The target was a bacterial protein containing a PPM-type phosphatase domain, and the sequence used may represent just one domain of it. Its binding site consisted mainly of two loops and the helices beside them.

Target sequence: MIVARGLQMVDNEIAQNCVSEIAKHSPFGKEGISFEIQDDFQFVLLSVVTDGVSDVSPLDRKRIAALVDGIVPKRSGEYSWMVNFTLNGKIFDSYFGGDLLSPDSGL

Starting antibody Fv: VH: QVQLVQSGAEVKKPGASVKVSCKASGYIFTDHLIHWVRQAPGQGLEWMGWIDPGDGDTNYAQKVQGRVTMTADTSTSTAYMDLRSLRSDDTAVYYCARRRSLIGLTVWGQGTTVTVSS VL: DIVMTQTPLSLSVTPGQPASISCKSSQSDLESDGFTYYYWYLQKPGQPPQLLIYEISNRYSGVPDRFSGSGSGTDFTLKISRVEAEDVGIYYCMQTFEGSYTFGQGTKVEIK

In silico complex, binder last:
Amino acid sequence: MIVARGLQMVDNEIAQNCVSEIAKHSPFGKEGISFEIQDDFQFVLLSVVTDGVSDVSPLDRKRIAALVDGIVPKRSGEYSWMVNFTLNGKIFDSYFGGDLLSPDSGL
Amino acid sequence: QVQLVQSGAEVKKPGASVKVSCKASGYIFTDHLIHWVRQAPGQGLEWMGWIDPGDGDTNYAQKVQGRVTMTADTSTSTAYMDLRSLRSDDTAVYYCARRRSLIGLTVWGQGTTVTVSS
Amino acid sequence: DIVMTQTPLSLSVTPGQPASISCKSSQSDLESDGFTYYYWYLQKPGQPPQLLIYEISNRYSGVPDRFSGSGSGTDFTLKISRVEAEDVGIYYCMQTFEGSYTFGQGTKVEIK
């Protein structure tokens, strides 16, 4: 059993910071970004709505993931975040990370 | 109905300050950035900056950096732009505008004329 | 500092004829790092600006299909296939880069 040395929590303030930084640097507005804190404050799921815009590039989606990766606390050997991109209610791309980099993130 | 309503016209002397208000209605005020854009007589549009009403953070255009302060009052859903040390070339119509994600500045206030003269 | 240069600055068009407005960004490294998006706005006489085109070629809701945007790299174009009297005003291109905005100088379109 691994005993956590000081909890690195993913709380509402951290999740709100992710939303704000995305909205400040990118054209994705806060009204299209939602989040859910999971696993007893250990994981954040962000959902980014792209409805009505066909020009969101894979590079821009990676830039969003990089913003989130720079904010969410990393836990040794654990993923701590995921970003889903949705179109018409369906996920079409996902990035995740933490102490382990996602194979798709390019980070 | 999303709406931005601005304060009335102002006449100022050089060296004074002006504070323009922008009252928002019809949406969740803290969910959207508010941008400020000005237009001198016979001139083009000039972006001045934005404020995030959710946390009070701002981003200012370099030309007005140091002279402008943008604030928001969430209890009244009102954004403010305060421009200090006014010069004659600050004479303009000042607009507030709300950003809609990925689409751009889709809702604009009616404009506030600020005249700076000796 | 990014500069958006529009050409022409003034355009006089016979009703029913096409119009074309060009916009060029001074940003030489647009393909490198950062969120970069391009827009067109119209300011009709006595009115606030209104959005026409977002991200190069997408028409905003209610914008007639006689308006079209195109471009790549640093060069962008707004075309009006058949100019109507209601199209008079000043047209602005605009670039966003990492949350900062830059407008072009504007192109005044008027009817002959």
């Amino acid at each position: 059993m691994i005993v956590a040395r000081g909890l690195q929590m993913v709380d509402n303030e951290i999740a709100q910071n992710c939303v704000s930084e995305i909205a400040k640097h990118s054209p994705f507005g806060k009204e299209g970004i939602s989040f859910e804190i999971q696993d007893d404050f250990q994981f954040v799921l962000l959902s980014v709505v792209t409805d009505g815009v066909s020009d969101v590039s894979p590079l821009d989606r990676k830039r969003i993931a990089a913003l989130v990766d720079g904010i969410v606390p990393k836990r040794s050997g654990e993923y701590s975040w995921m970003v889903n991109f949705t179109l018409n209610g369906k996920i079409f791309d996902s990035y995740f990370g933490g102490d382990l980099l996602s194979p798709d993130s390019g980070l | 109905q999303v709406q931005l309503v601005q304060s009335g016209a102002e006449v100022k002397k050089p060296g004074a300050s002006v504070k323009v208000s922008c009252k928002a209605s019809g949406y969740i005020f803290t969910d959207h950035l508010i941008h400020w854009v000005r237009q001198a007589p016979g001139q083009g549009l000039e972006w001045m900056g934005w404020i995030d009403p959710g946390d009070g953070d701002t981003n200012y255009a370099q030309k007005v950096q140091g002279r402008v302060t943008m604030t928001a009052d969430t209890s009244t859903s009102t954004a403010y732009m305060d421009l200090r040390s006014l010069r004659s070339d600050d004479t303009a119509v000042y607009y507030c505008a709300r950003r809609r994600s990925l689409i751009g500045l889709t809702v604009w206030g009616q404009g506030t004329t600020v005249t700076v003269s000796s | 500092d990014i500069v958006m240069t529009q050409t022409p600055l003034s355009l006089s068009v016979t009703p029913g004829q096409p119009a074309s407005i060009s916009c060029k960004s001074s940003q030489s490294d647009l393909e490198s790092d950062g969120f970069t998006y391009y827009y067109w706005y119209l300011q009709k006489p006595g009115q606030p600006p209104q959005l026409l085109i977002y991200e190069i070629s997408n028409r905003y809701s209610g914008v007639p299909d006689r308006f079209s945007g195109s471009g790549s790299g640093t060069d962008f174009t707004l075309k009006i296939s058949r100019v109507e009297a209601e199209d008079v005003g000043i047209y602005y291109c605009m670039q966003t880069f990492e949350g900062s905005y830059t407008f072009g100088q504007g192109t005044k379109v008027e009817i002959k």

All structures and outcomes here were computed predictions, not measurements, and real binding may differ. Numbering runs sequentially along each chain; antibody residues are marked VH or VL, and unmarked residues belong to the target.

In the starting model, the third VH loop lay against the target loop from Ser26 to Gly29. Aspartates in the second VH loop faced Lys24 and Lys30, while the first VL loop reached the helix bearing Asp60 and Arg63.

The first candidate combined VH Arg99Glu and VH Ser101Gly. The arginine had hydrogen-bonded to the backbone of Ala23 and Ser26, and the serine to the backbone of Gly29 and, through its own backbone, to Glu31. The predicted affinity conferred by the pair trailed far behind that of the starting design. No reliable pose emerged, and neither substitution could be blamed separately.

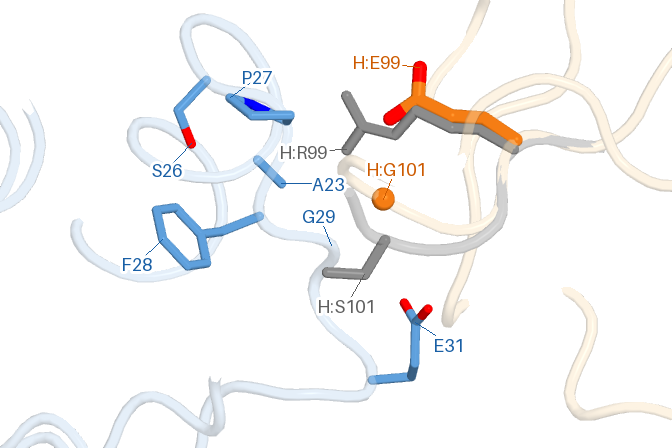
VH Arg99Glu and VH Ser101Gly are overlaid on the earlier pose near Ala23, Ser26, Gly29 and Glu31, with old side chains gray, new ones orange and target residues blue. Dashes in these pictures mark polar contacts in a single prediction; the text follows the consensus of the predictions, so the two can differ.

The next candidate carried VH Arg99Ser alone, replacing the same partner of Ala23 and Ser26. All told, this variant was predicted to bind far more weakly. Its placement was uncertain, but serine was plausibly too short to span the space that arginine had occupied.

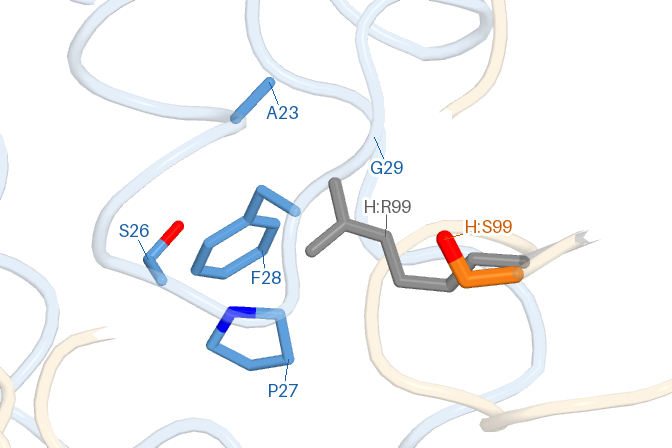
VH Arg99Ser is overlaid on the earlier pose beside Ala23 and Ser26 through Gly29.

VH Asp52Gln changed a residue that rested against Lys24 and formed a salt bridge with Lys30. With this substitution, the complex was expected to be much less stable. The new contacts could not be established, although losing a negative charge beside two lysines was a likely cause.

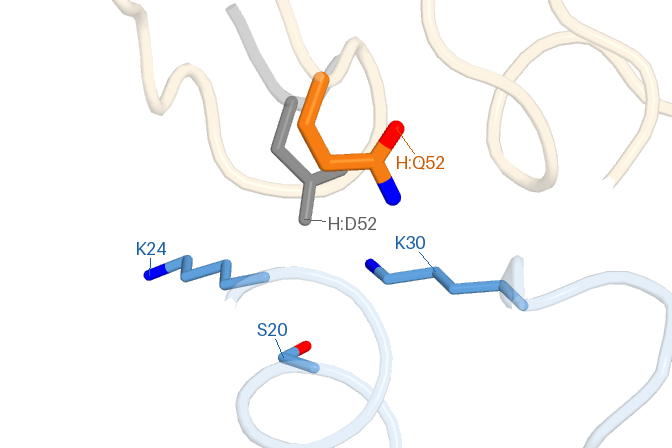
VH Asp52Gln is shown with Ser20, Lys24 and Lys30.

VH Asp57Gly was then paired with VH Ser101Phe. The aspartate had formed a salt bridge with Lys24 while lying near the like-charged Glu21, and the serine had bonded to Gly29 and Glu31. The modelled affinity fell far below that of the running best, still the starting design. Without a dependable pose, a lost salt bridge and crowding by the new ring both remained possible explanations.

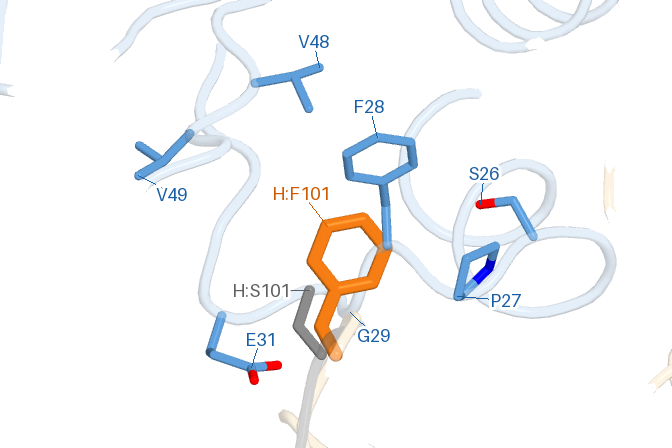
VH Ser101Phe is overlaid on the earlier pose near Phe28, Gly29, Glu31 and Val49.

VL Glu98Asp shortened a side chain in the third VL loop that only grazed Lys24 and His25. The variant was predicted to bind more strongly and became the running best. The aspartate remained equally peripheral, but VH Ser101 now packed against Glu31 and VL Tyr54 against Val53. A small shift of the interface may have helped, since the local contacts did not explain the gain.

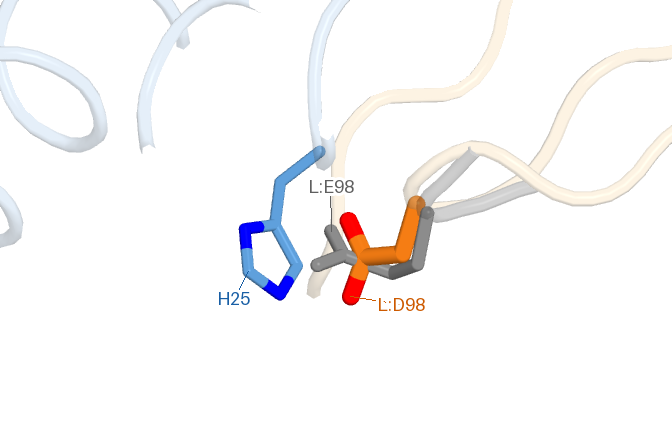
VL Glu98Asp is shown beside His25.

VH Arg100Trp replaced a residue of the third VH loop that scarcely reached Glu31. The resulting complex was expected to be far less stable. Tryptophan packed against Glu31 and hydrogen-bonded to it, but neighbouring VH Ser101 lost its packing with Gly29 and Glu31. The bulky ring apparently made its own contacts at the expense of more useful ones.

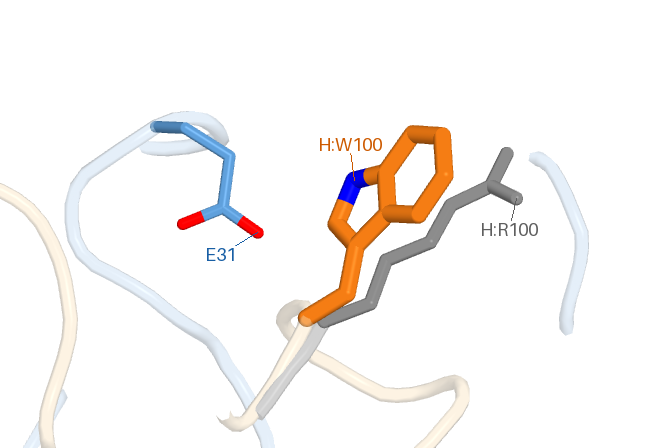
VH Arg100Trp is shown beside Glu31.

VL Asp98His returned to the position at the fringe of Lys24 and His25. The computed affinity lagged far behind that of the running best, and the antibody could not be placed with confidence. Because both glutamate and aspartate had fared better, a negative charge near Lys24 may have mattered even without close contact.

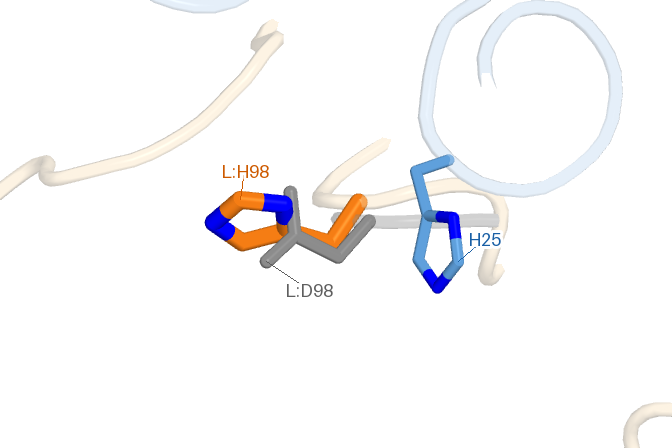
VL Asp98His is shown beside His25.

VH Arg99Phe exchanged the arginine, by then hydrogen-bonded to the backbone of Ala23, Ser26 and Phe28, for an aromatic residue. Overall, the variant was predicted to bind more tightly, and the substitution was carried forward. Phenylalanine gave up those bonds and lay against Pro27. Elsewhere, VH Asp57 was no longer close to Glu21, and VL Tyr37 lost its contacts with Asp60. Aromatic rings pack well on proline, and the results with arginine and serine suggested that filling this space mattered more than polarity.

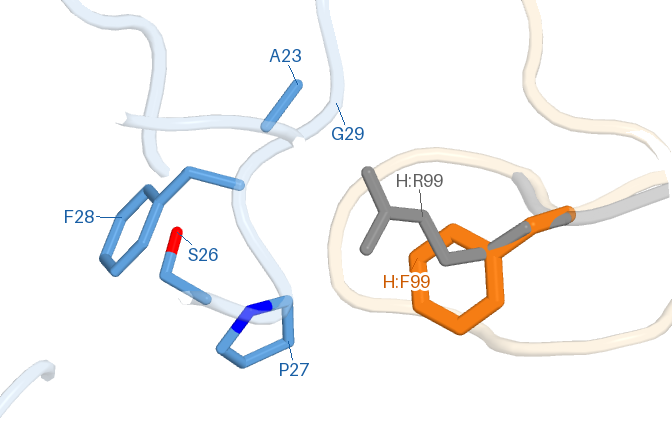
VH Arg99Phe is shown with Ala23, Ser26, Pro27 and Phe28.

VH Arg100Glu reversed the charge of the residue that lightly brushed Glu31. The modelled complex was about as stable as before, so the running best was unchanged. Glutamate made just as little contact, suggesting that this position tolerated flexible side chains of either charge better than a large ring.

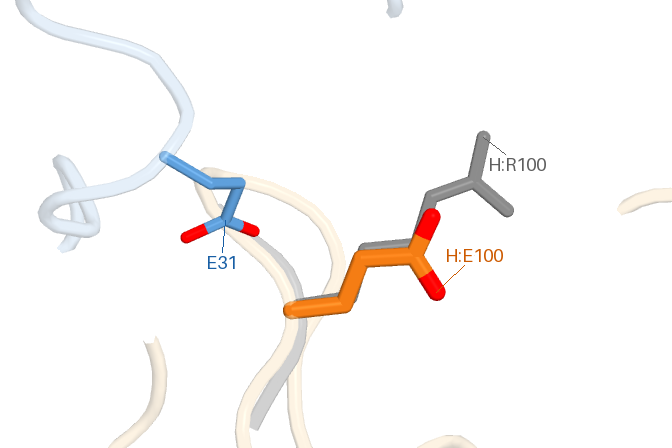
VH Arg100Glu is shown beside Glu31.

VL Gly34Arg added a long side chain where the glycine backbone had hydrogen-bonded to Arg63. Its predicted affinity roughly equalled that of the running best, and it was not retained. The arginine hardly met Arg63, and the backbone bond disappeared, as did the packing of VH Asp52 against Lys24. A new hydrogen bond from VL Asp98 to His25 may have offset these losses.

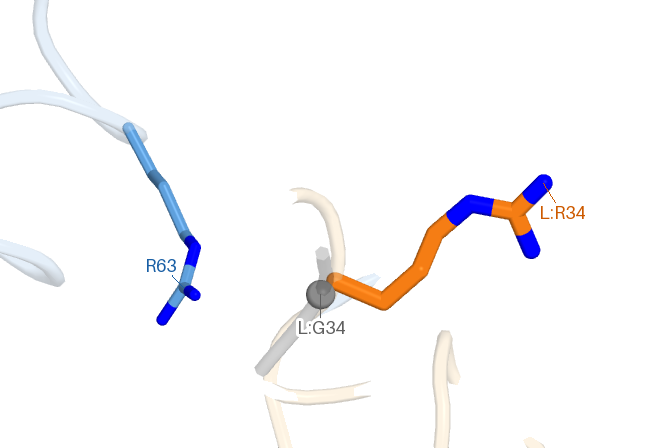
VL Gly34Arg is shown beside Arg63.

VH Leu102Gly removed a side chain nestled among Pro27, Phe28, Thr50 and Val53. On balance, the variant was expected to bind more weakly. The backbone hydrogen bond from this position to Pro27 survived, but the side-chain packing vanished, and VL Phe35 and VL Tyr54 lost contact with Pro27 and Gly52, respectively. Leucine probably served as a hydrophobic bridge between the two target loops.

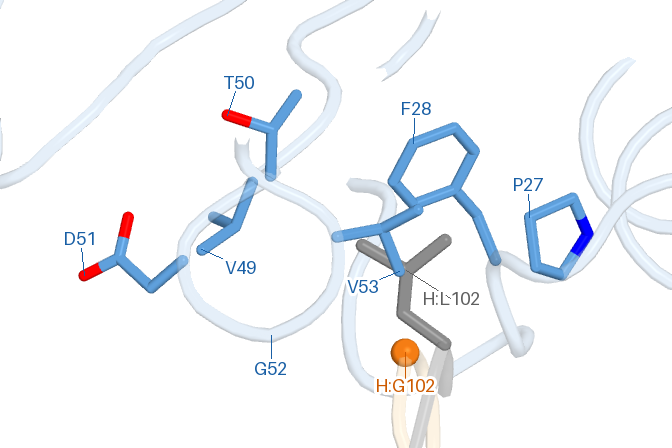
VH Leu102Gly is shown with Pro27, Phe28, Thr50 and Val53.

VL Phe35Tyr added a hydroxyl to a ring surrounded by His25, Ser26, Pro27, Asp60, Arg63, Ile64 and Leu67. With this change, the complex was predicted to be much less stable. Tyrosine kept most of the packing and hydrogen-bonded to the backbone of Arg63 and Ile64, but lost Leu67. Burying a hydroxyl strips it of water, a cost that the new bonds perhaps failed to repay.

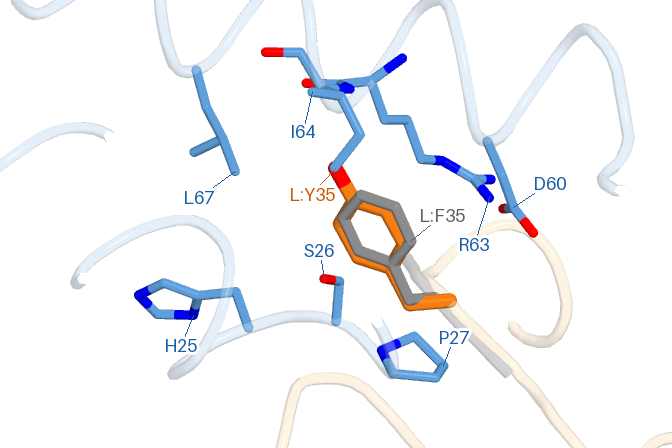
VL Phe35Tyr is shown with Pro27, Arg63, Ile64 and Leu67.

Another candidate combined VH Leu33Phe, in the first VH loop, with VH Arg100Glu. The old residues had made only glancing contact with Ala23 and Glu31, respectively. The predicted affinity exceeded that of the running best, and both substitutions were kept. Phenylalanine packed against Ala23, Lys24 and Lys30, while glutamate stayed peripheral. VL Gly99 gained a backbone hydrogen bond with His25, although VH Asp55 lost its salt bridge to Lys24. Since VH Arg100Glu alone had been neutral, the gain probably came from the ring filling a gap.

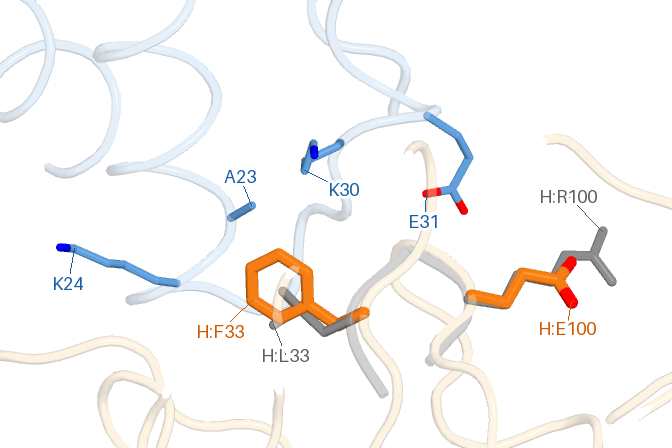
VH Leu33Phe and VH Arg100Glu are shown with Ala23, Lys24, Lys30 and Glu31.

VL Tyr37Ser trimmed a ring that leaned on Pro27. All told, the variant was predicted to bind about as well, and it was not adopted. Serine still touched Pro27, and VL Glu55 gained contact with Val53, so the ring appeared dispensable.

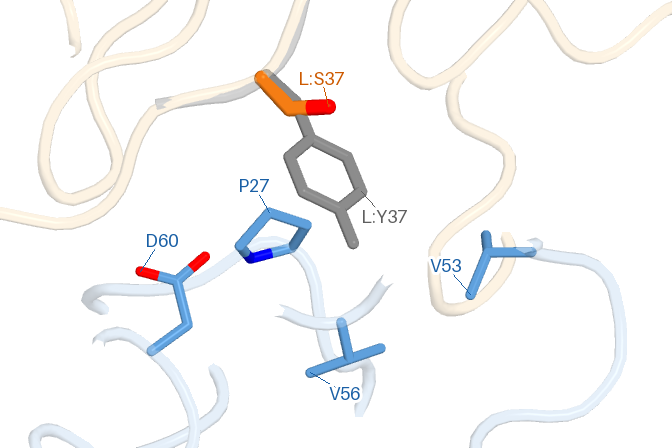
VL Tyr37Ser is shown with Pro27, Val53, Val56 and Asp60.

VH Phe33Arg came together with VH Asp55Leu. The phenylalanine had covered Ala23, Lys24 and Lys30, whereas the aspartate only skimmed Ser20. With both substitutions, the complex was expected to be far less stable. Arginine packed against Ala23 and bonded to its backbone but did not engage the lysines; leucine met Ser20 and Lys30, and VH Asp57 lost its salt bridge to Lys24. A more positive surface probably suited the lysines poorly, though the two effects could not be separated.

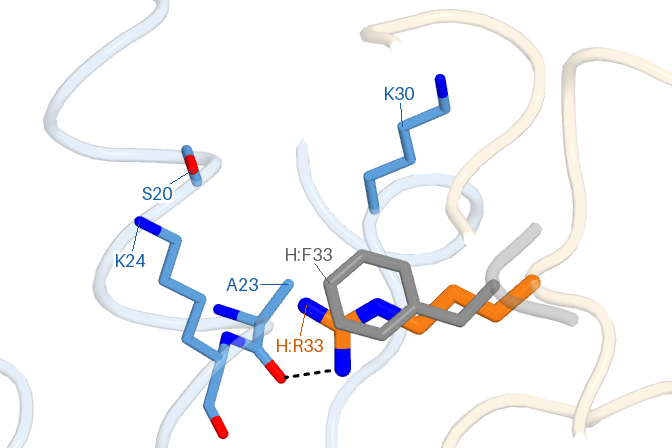
VH Phe33Arg is shown with Ser20, Ala23, Lys24 and Lys30.

The best design overall carried VH Leu33Phe, VH Arg99Phe, VH Arg100Glu and VL Glu98Asp. It was predicted to bind far better than the starting antibody, with a confidently modelled interface.

Final design: VH: QVQLVQSGAEVKKPGASVKVSCKASGYIFTDHFIHWVRQAPGQGLEWMGWIDPGDGDTNYAQKVQGRVTMTADTSTSTAYMDLRSLRSDDTAVYYCARFESLIGLTVWGQGTTVTVSS VL: DIVMTQTPLSLSVTPGQPASISCKSSQSDLESDGFTYYYWYLQKPGQPPQLLIYEISNRYSGVPDRFSGSGSGTDFTLKISRVEAEDVGIYYCMQTFDGSYTFGQGTKVEIK

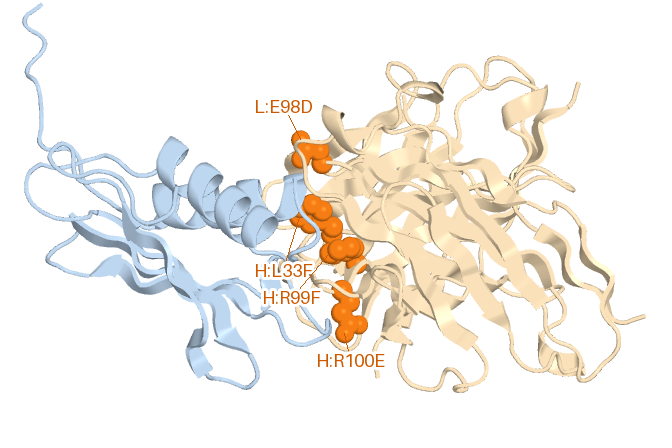
The final complex is shown with the target pale blue, the antibody pale orange and the substituted side chains as orange spheres.

Against this target, the predictions favoured a hydrophobic centre around Pro27, formed by VH Phe99, VH Leu102 and VL Phe35, with VH Phe33 covering Ala23 and the nearby lysines. They also favoured acidic residues around those lysines: VH Asp52 at Lys30, VH Asp57 at Lys24 and the short VL Asp98 at the edge. The small, polar VH Ser101 held Gly29 and Glu31, although it was never varied alone. VL positions 34 and 37 tolerated the changes tried, and VH position 100 accepted either charge. The predictions argued against very small residues at VH positions 99 and 102, tryptophan at VH position 100, a hydroxyl on VL Phe35, and the removal of negative charge facing Lys24 and Lys30.